The target was a sequence, possibly a single domain, from the retrovirus-related Pol polyprotein of transposon 17.6 in Trichonephila inaurata madagascariensis: MKHVDALSRHPVMNITYDEITAKIQNAQNKAEYITTIKQIEDSGKVNDFRILNDILLKLVDGKELLVVPDSMQTEIIKRAHDKGHFAVAKTEQIITLDYYFPKLTCKVQNVLAKLCSLYFGE

The starting design was an 85-residue minibinder: SPSESEADDLINLAIAAIIEADKYIRELEESGDEEDEEEIRILRMLAKKLRSYLSRIIDNPEEVSDEIVEAVRIIISAVRQRIQQ

A model of the two together, with the target as the first chain:
Amino acid sequence: MKHVDALSRHPVMNITYDEITAKIQNAQNKAEYITTIKQIEDSGKVNDFRILNDILLKLVDGKELLVVPDSMQTEIIKRAHDKGHFAVAKTEQIITLDYYFPKLTCKVQNVLAKLCSLYFGE
Amino acid sequence: SPSESEADDLINLAIAAIIEADKYIRELEESGDEEDEEEIRILRMLAKKLRSYLSRIIDNPEEVSDEIVEAVRIIISAVRQRIQQ
């Protein structure tokens, strides 16, 4: 009997517990600013944040996005870019399917500029 | 990282929120209503966190990230919402 279809038919949560998600959870617990936001949410909902399975999420346009600690943002950008060597706009669109962090556009631009320089021997 | 103008604006907003929180806490304490004890506790926690971040922004502005700015704005918003109901 196969019940995997039940998960695909009920898209209530987009959190897939995989290696990168586990790494994000660990990094969140080491980031003071994230644990502060968690304490504020525990005392009463104030903003568009939610905690699920000890992972801080941000509600953006009805989607629950994983908050990426500053220590992992470059890694997330590089992984999204590596899927097809996409330009800034497409890389950003791929990231915002699952992830949130402040100043996304600027950070993507900076990371891709460095990658382009390395690729062309600059 | 925030510009000098952004940091100055954030500092001013944080100071205002601390003052407002302290005033509201005093008003709640003067009423003596036991139902307000949890609210006072939360406001004190928020003000304490805000003072801690404010000290860091003033003392080490070069170490202030966009993430810290977002956290401070969240704390300010939390204080203002609780005072305004």
């Amino acid at each position: 009997m196969k019940h995997v279809d039940a998960l695909s038919r009920h898209p209530v949560m987009n959190i897939t517990y995989d290696e990168i998600t586990a790494k994000i959870q660990n990094a969140q617990n080491k980031a003071e600013y994230i644990t502060t936001i968690k304490q504020i949410e525990d005392s009463g909902k104030v903003n568009d944040f939610r905690i699920l399975n000890d992972i801080l999420l941000k509600l953006v346009d009805g989607k629950e996005l994983l908050v990426v600690p500053d220590s992992m943002q470059t890694e997330i950008i590089k992984r999204a870019h590596d899927k097809g060597h996409f330009a800034v706009a497409k890389t950003e669109q791929i990231i915002t399917l699952d992830y949130y962090f402040p100043k996304l556009t600027c950070k993507v631009q900076n990371v891709l500029a460095k990658l382009c320089s390395l690729y062309f021997g600059e | 990282s925030p510009s000098e103008s952004e940091a100055d604006d954030l500092i001013n907003l944080a100071i205002a929120a601390i003052i407002e929180a302290d005033k509201y806490i005093r008003e709640l304490e003067e009423s003596g209503d036991e139902e307000d004890e949890e609210e006072i506790r939360i406001l004190r926690m928020l003000a304490k966190k805000l003072r801690s971040y404010l000290s860091r922004i003033i003392d080490n502005p070069e170490e202030v990230s966009d993430e810290i700015v977002e956290a401070v704005r969240i704390i300010i918003s939390a204080v203002r919402q609780r005072i305004q109901q």

The site combined a helical face of the target, running from Glu32 to Ser43, with nearby Phe49, Lys58 and Asp70 and the loop from Tyr100 to Lys103. Helix 2 of the binder lay along the helical face, while helix 3 reached from that face to the loop. All structures and binding effects described here were computed, not measured. Each candidate carried one mutation and was compared with its parent, the best design up to that point.

## Candidate 1: p.Ala71Val

Ala71, in helix 3 of the binder, only grazed target Tyr33. The mutation p.Ala71Val was expected to raise affinity for the target. Valine packed against target Tyr33, Thr36 and Ile37, suggesting that its branched side chain filled a largely nonpolar space that alanine had left open. The mutation was carried forward.

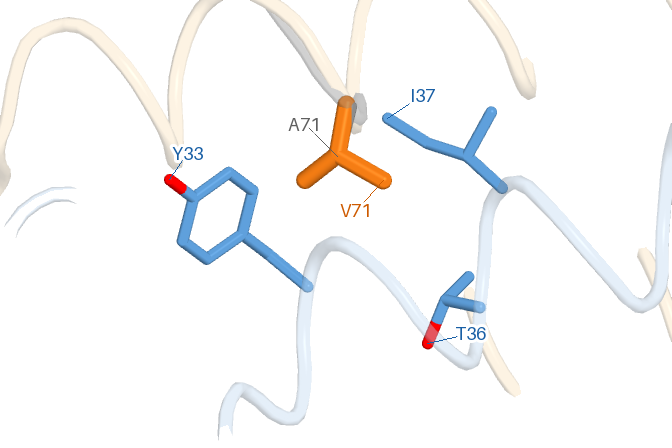
Binder p.Ala71Val is shown with the old side chain in gray, the new one in orange, and target Tyr33, Thr36 and Ile37 in blue. Here and below, any dashes link polar atoms that lie close in one sampled model; the description keeps to bonds found in a majority of the models.

## Candidate 2: p.Lys49Glu

In helix 2, binder Lys49 rested on target Thr36 and hydrogen-bonded to Gln39. The p.Lys49Glu form was predicted to perform worse than the parent. Glutamate kept the packing but lost the hydrogen bond, and new contacts from binder Tyr53 and Ile75 to target Thr36 did not compensate. Either the lost bond or the reversed charge could have been responsible. Lys49 was retained.

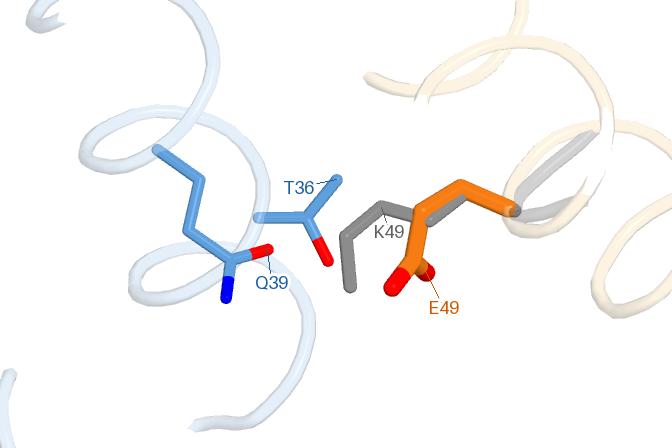
Binder p.Lys49Glu is shown beside target Thr36 and Gln39.

## Candidate 3: p.Gln81Glu

Binder Gln81, late in helix 3, made only glancing contact with target Lys45. In the model, p.Gln81Glu appeared to leave the binder no better or worse at binding. Glutamate merely brushed target Asn47, so the added charge was probably too peripheral to matter. The parent was unchanged.

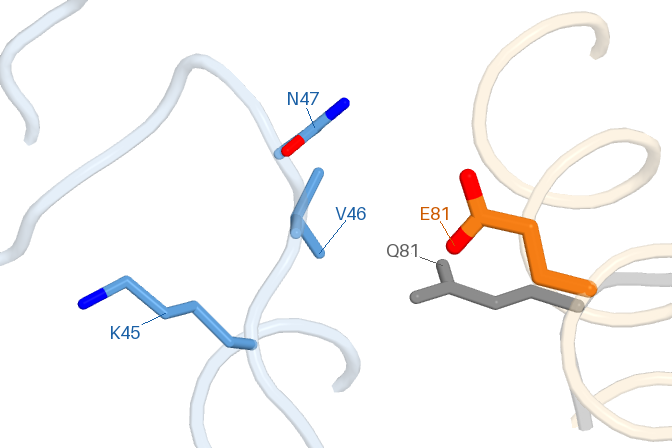
Binder p.Gln81Glu appears with target Lys45, Val46 and Asn47.

## Candidate 4: p.Val71Arg

Binder Val71 sat against target Tyr33, Thr36 and Ile37. Introduced here, p.Val71Arg was a severe setback for predicted binding. The candidate could not be placed reliably on the target, so its contacts were unknown. A long, charged side chain probably could not fit a space that suited compact, nonpolar valine. Val71 stayed.

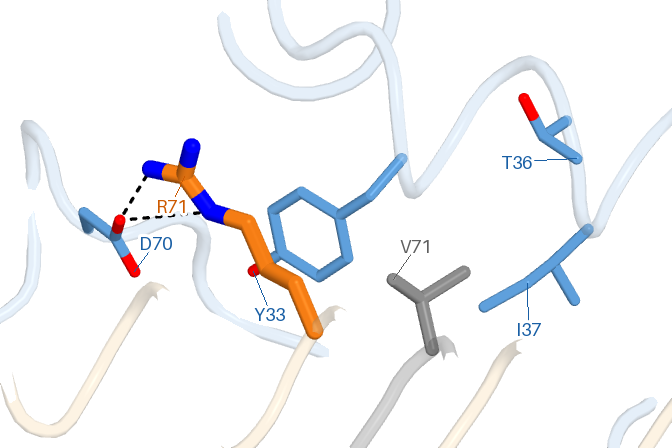
Binder p.Val71Arg is drawn with target Tyr33, Thr36, Ile37 and Asp70.

## Candidate 5: p.Glu67Leu

Early in helix 3, binder Glu67 packed against target Tyr33 and Pro102, hydrogen-bonded to Gln73 and formed a salt bridge with Lys107. It also lay near the like charge of target Asp70. Per the model, p.Glu67Leu probably lowered affinity sharply. No dependable binding arrangement emerged. Leucine may have given up the polar interactions without supplying enough packing in return, and it was discarded.

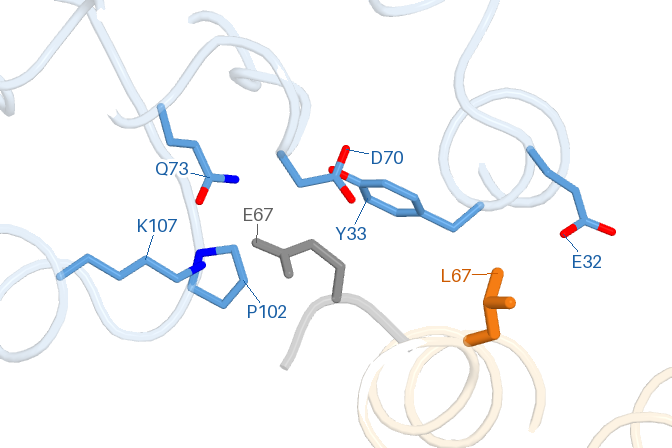
The p.Glu67Leu candidate is laid onto the parent's pose, with target Glu32, Tyr33, Asp70, Gln73, Pro102 and Lys107.

## Candidate 6: p.Glu67Trp

The mutation p.Glu67Trp replaced the same binder glutamate, the partner of target Gln73 and Lys107, with a large aromatic residue. Against the parent, this candidate won on predicted affinity. Tryptophan packed against target Tyr33, Ile37, Val67, Pro69, Asp70, Tyr100, Phe101 and Pro102, and hydrogen-bonded to the backbone of Val68. Elsewhere, binder Tyr53 gained packing and a hydrogen bond with target Glu32, and binder Ser65 bonded to target Asp70.

An indole ring offers both a broad nonpolar surface and a hydrogen-bond donor. That combination, along with relief of the charge repulsion, probably outweighed glutamate's lost interactions. This candidate became the parent.

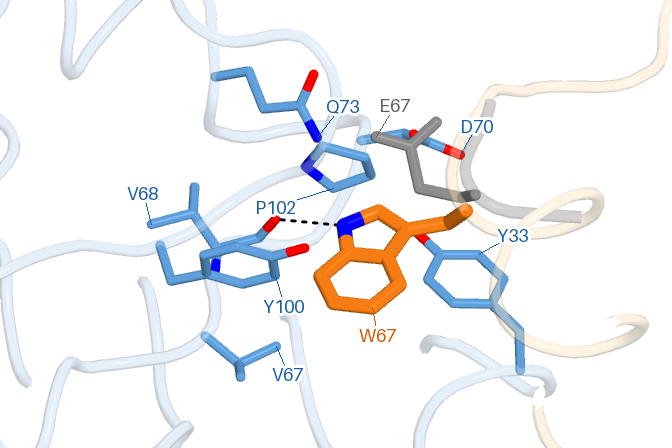
Binder p.Glu67Trp is shown with target Tyr33, Val67, Val68, Asp70, Gln73, Tyr100 and Pro102.

## Candidate 7: p.Ser65Asp

Binder Ser65, in the loop before helix 3, now hydrogen-bonded to target Asp70. The mutation p.Ser65Asp was expected to lower affinity greatly. The new aspartate pressed against target Asp70 without that bond, and repulsion between the neighboring carboxylates was the likely cause of the loss. Ser65 was kept.

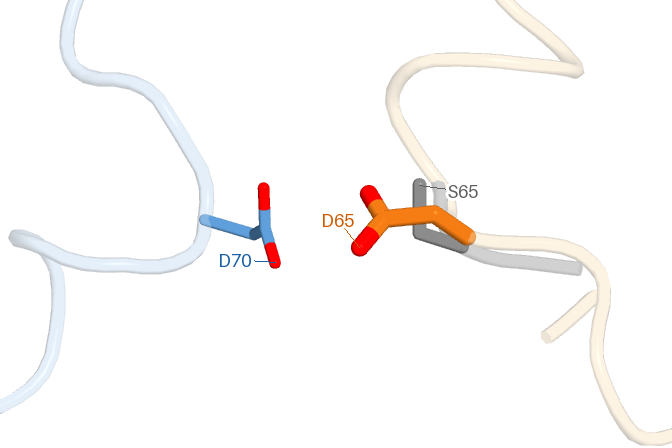
Binder p.Ser65Asp appears beside target Asp70.

## Candidate 8: p.Lys49Asn

Binder Lys49 still touched target Thr36 and bonded to Gln39. The p.Lys49Asn form was computed to perform on a par with the parent. Asparagine scarcely reached either residue, although binder Met45 gained packing against target Gln39. Since the hydrogen bond proved dispensable here, the earlier penalty for glutamate more plausibly reflected its negative charge. The mutation was not adopted.

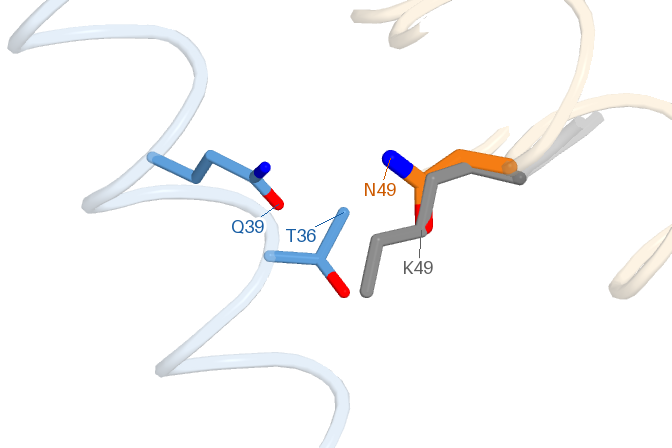
Binder p.Lys49Asn is drawn with target Thr36 and Gln39.

## Candidate 9: p.Ile74Leu

Binder Ile74, midway along helix 3, lay against target Ile37 and Phe49. In the model, p.Ile74Leu appeared to make binding neither stronger nor weaker. Leucine met the same residues, which suggested that this hydrophobic patch was insensitive to where the side chain branched. The parent kept Ile74.

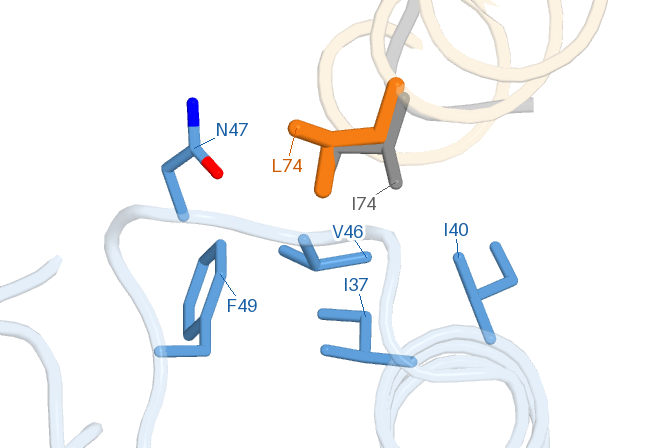
Binder p.Ile74Leu is shown with target Ile37, Ile40, Val46, Asn47 and Phe49.

## Candidate 10: p.Arg56Tyr

From helix 2, binder Arg56 formed a salt bridge with target Glu32. Introducing p.Arg56Tyr was a neutral change for predicted binding. Tyrosine found no lasting partner, and binder Tyr53 also lost its packing against target Glu32. The salt bridge may have contributed little, as often happens when water competes for the charges. Arg56 remained.

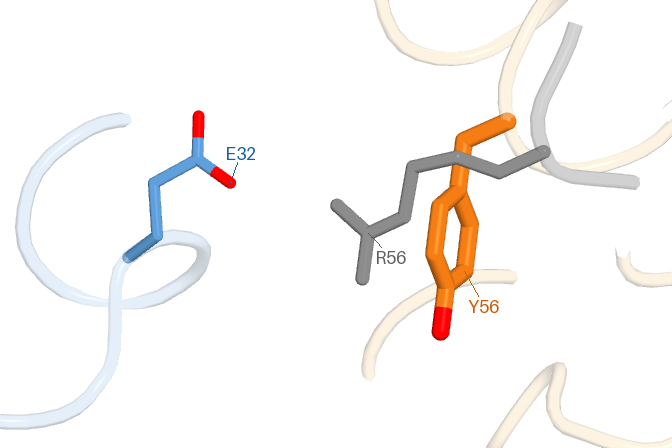
Binder p.Arg56Tyr appears with target Glu32.

## Candidate 11: p.Ser65Arg

The mutation p.Ser65Arg put a positive charge in place of the binder hydroxyl that bonded to target Asp70. Per the model, it probably caused a large drop in affinity. The complex could not be modelled with confidence. Although its charge complemented the target aspartate, arginine was perhaps too bulky for this loop position. The parent stood.

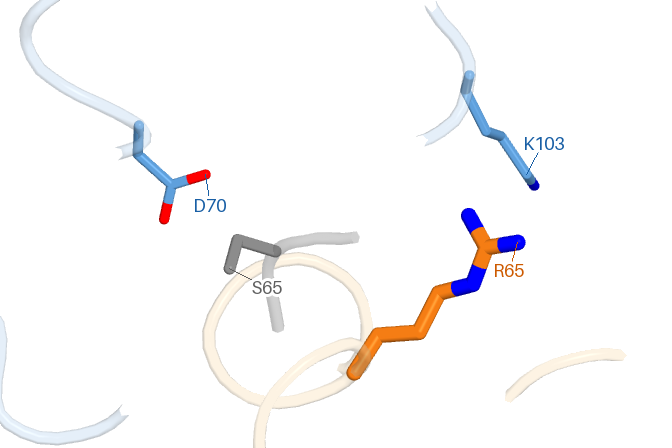
The p.Ser65Arg candidate is superimposed on the parent's pose, with target Asp70 and Lys103.

## Candidate 12: p.Glu70Pro

Binder Glu70, in helix 3, formed a salt bridge with target Lys58 and both packed against and hydrogen-bonded to Tyr100. Against the parent, the p.Glu70Pro candidate tied on computed affinity. Proline held no steady contact, and the surrounding interface shifted. Binder Tyr53 left target Glu32 for Tyr33, which binder Ser65 also touched, while binder Trp67 exchanged target Pro69 for Ile34. These adjustments may have offset the losses, or the glutamate may have added little. Proline was not carried forward.

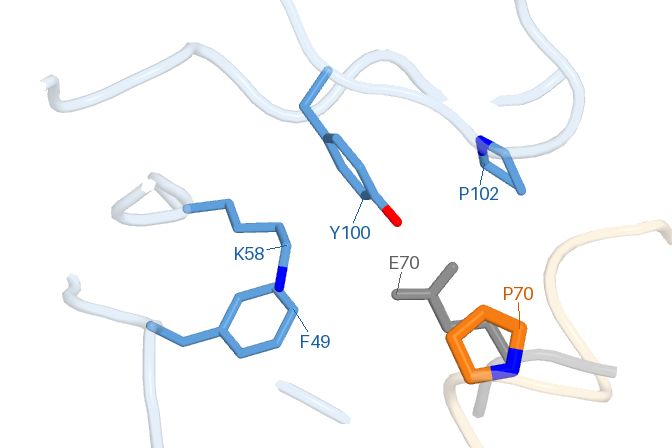
Binder p.Glu70Pro is drawn with target Phe49, Lys58, Tyr100 and Pro102.

## Candidate 13: p.Gln81Glu

In the parent containing Trp67, binder Gln81 had no persistent target contact. On this background, p.Gln81Glu was expected to leave affinity intact. Glutamate likewise found no partner, consistent with a position at the rim of the interface. Gln81 was again retained.

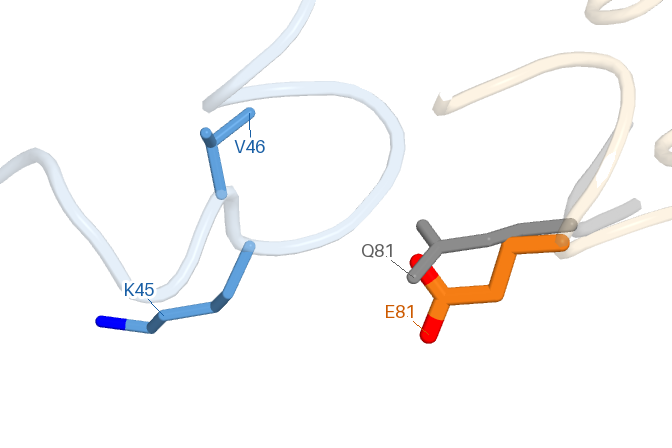
Binder p.Gln81Glu is shown with target Lys45 and Val46.

## Candidate 14: p.Asp66Thr

At the start of helix 3, binder Asp66 packed against target Pro102 and Lys103 and formed salt bridges with Lys103 and Lys107. The p.Asp66Thr form performed worse than the parent in the predictions. Threonine touched the same residues and hydrogen-bonded to target Lys107, and binder Glu70 gained contact with target Pro102, but the salt bridges were gone. A neutral hydroxyl was apparently a poor substitute for a negative charge beside these lysines. Asp66 stayed.

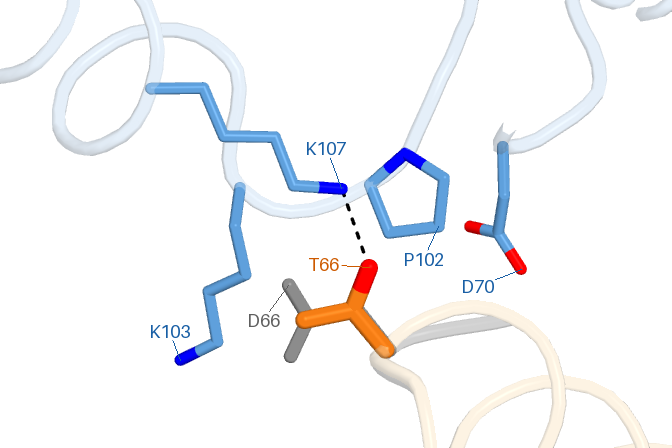
Binder p.Asp66Thr appears with target Asp70, Pro102, Lys103 and Lys107.

## Candidate 15: p.Ser65Thr

The mutation p.Ser65Thr added a methyl group to the binder side chain that hydrogen-bonded to target Asp70. In the model, it appeared to leave binding no better or worse. Threonine preserved the bond and added packing against the aspartate. Taken with the aspartate and arginine candidates, this pointed to a preference for a small, neutral hydrogen-bond donor. The parent kept serine.

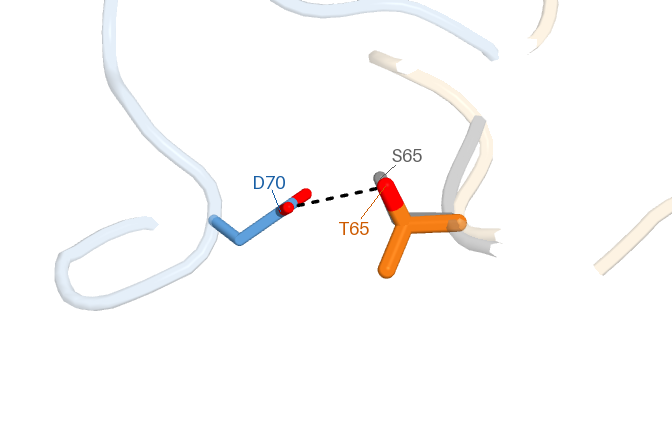
Binder p.Ser65Thr is drawn beside target Asp70.

## Candidate 16: p.Ile74Tyr

Binder Ile74 covered target Ile37 and Phe49. Introduced into the parent, p.Ile74Tyr was neutral for modelled binding. Tyrosine kept those contacts, reached target Ile40, Glu41 and Val46, and hydrogen-bonded to Glu41. Binder Arg82 and Gln85 also engaged target Lys45. The contacts did not explain why this broader interface brought no gain, and the mutation was set aside.

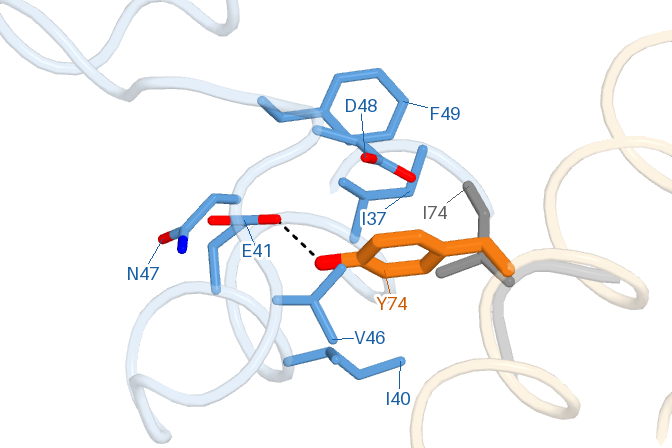
Binder p.Ile74Tyr is shown with target Ile37, Ile40, Glu41, Val46, Asn47, Asp48 and Phe49.

## Candidate 17: p.Trp67Tyr

Binder Trp67 occupied the pocket between target Tyr33, Val67 and Pro102, bonded to the backbone of Val68. Per the model, p.Trp67Tyr probably lowered affinity by a wide margin. Tyrosine hydrogen-bonded to the target backbone at Val68 and Tyr100, and the backbone of binder Ser1 bonded to target Lys103. However, packing against target Ile37, Pro69, Asp70 and Tyr100 was lost. Filling the pocket therefore seemed more important than adding hydrogen bonds. Trp67 was retained.

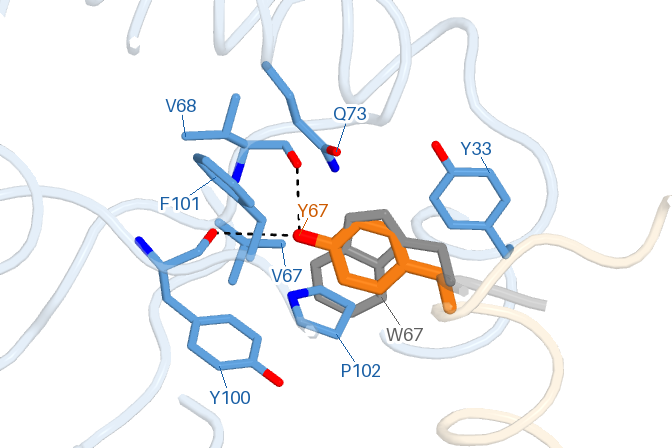
Binder p.Trp67Tyr appears with target Tyr33, Val67, Val68, Gln73, Tyr100, Phe101 and Pro102.

## Candidate 18: p.Arg82Leu

Near the end of helix 3, binder Arg82 hydrogen-bonded to the backbone of target Ser43. The p.Arg82Leu candidate tied with the parent on predicted affinity. Leucine lay against target Lys45 instead, apparently trading a polar interaction for packing of similar value. The parent was unchanged.

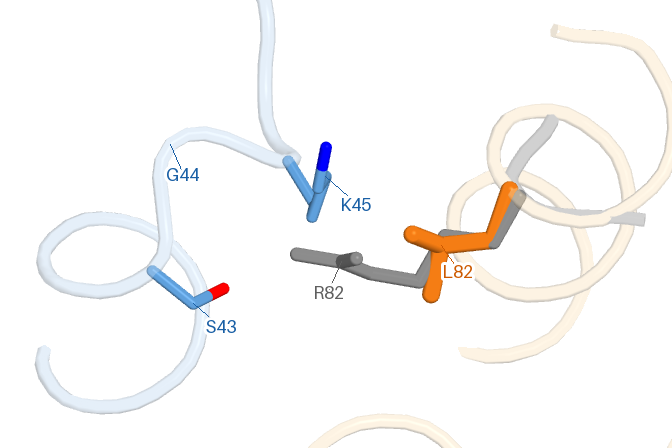
Binder p.Arg82Leu is drawn with target Ser43, Gly44 and Lys45.

## Candidate 19: p.Arg82Val

The mutation p.Arg82Val replaced the same binder arginine, bonded to the backbone of target Ser43, with a short, branched residue. It was expected to raise affinity for the target. Valine packed against target Lys45, as binder Ile42 and Gln81 now did too. Leucine had also removed the positive charge, so charge alone was an unlikely explanation. The smaller valine may have let its neighbors close around the lysine. The mutation was kept.

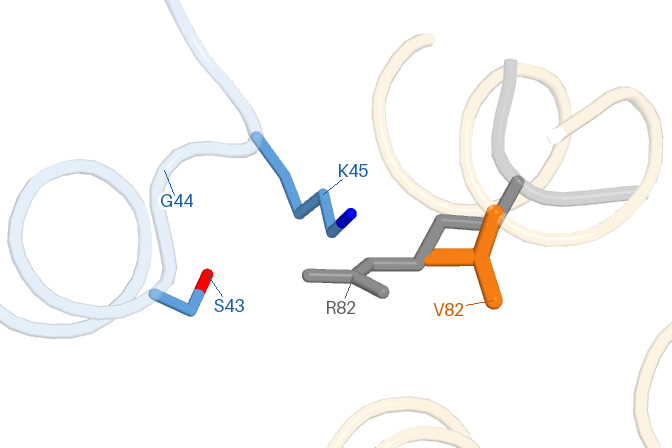
Binder p.Arg82Val is shown with target Ser43, Gly44 and Lys45.

## The resulting design

The best design overall combined p.Glu67Trp, p.Ala71Val and p.Arg82Val: SPSESEADDLINLAIAAIIEADKYIRELEESGDEEDEEEIRILRMLAKKLRSYLSRIIDNPEEVSDWIVEVVRIIISAVRQVIQQ

It was predicted to bind far better than the starting design, and its interface was modelled with confidence.

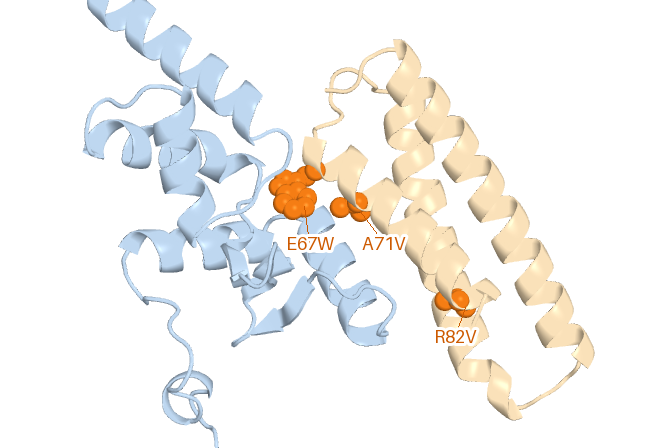
The whole final complex is shown with the target in pale blue, the binder in pale orange, and the side chains from p.Glu67Trp, p.Ala71Val and p.Arg82Val as orange spheres.

The predictions favored an interface anchored by helix 3 of the binder. Position 67 was best served by tryptophan, which filled the pocket beside target Tyr33 and Pro102 and bonded to its backbone. Binder position 71 suited a compact hydrophobic residue against target Tyr33, Thr36 and Ile37. Next to this core, the predictions favored a small hydroxyl-bearing residue at binder position 65, facing target Asp70, and a negative charge at binder position 66, facing target Lys103 and Lys107. At the rim, valine at binder position 82 suited target Lys45 better than leucine or arginine did.

Binder position 74 accepted isoleucine, leucine or tyrosine over the hydrophobic patch, and positions 56, 70 and 81 tolerated the replacements tried. The choices to avoid in the binder, according to the predictions, were leucine or tyrosine at 67, arginine at 65 or 71, and aspartate at 65. Glutamate at 49 and removal of the negative charge at 66 carried smaller but clear predicted costs.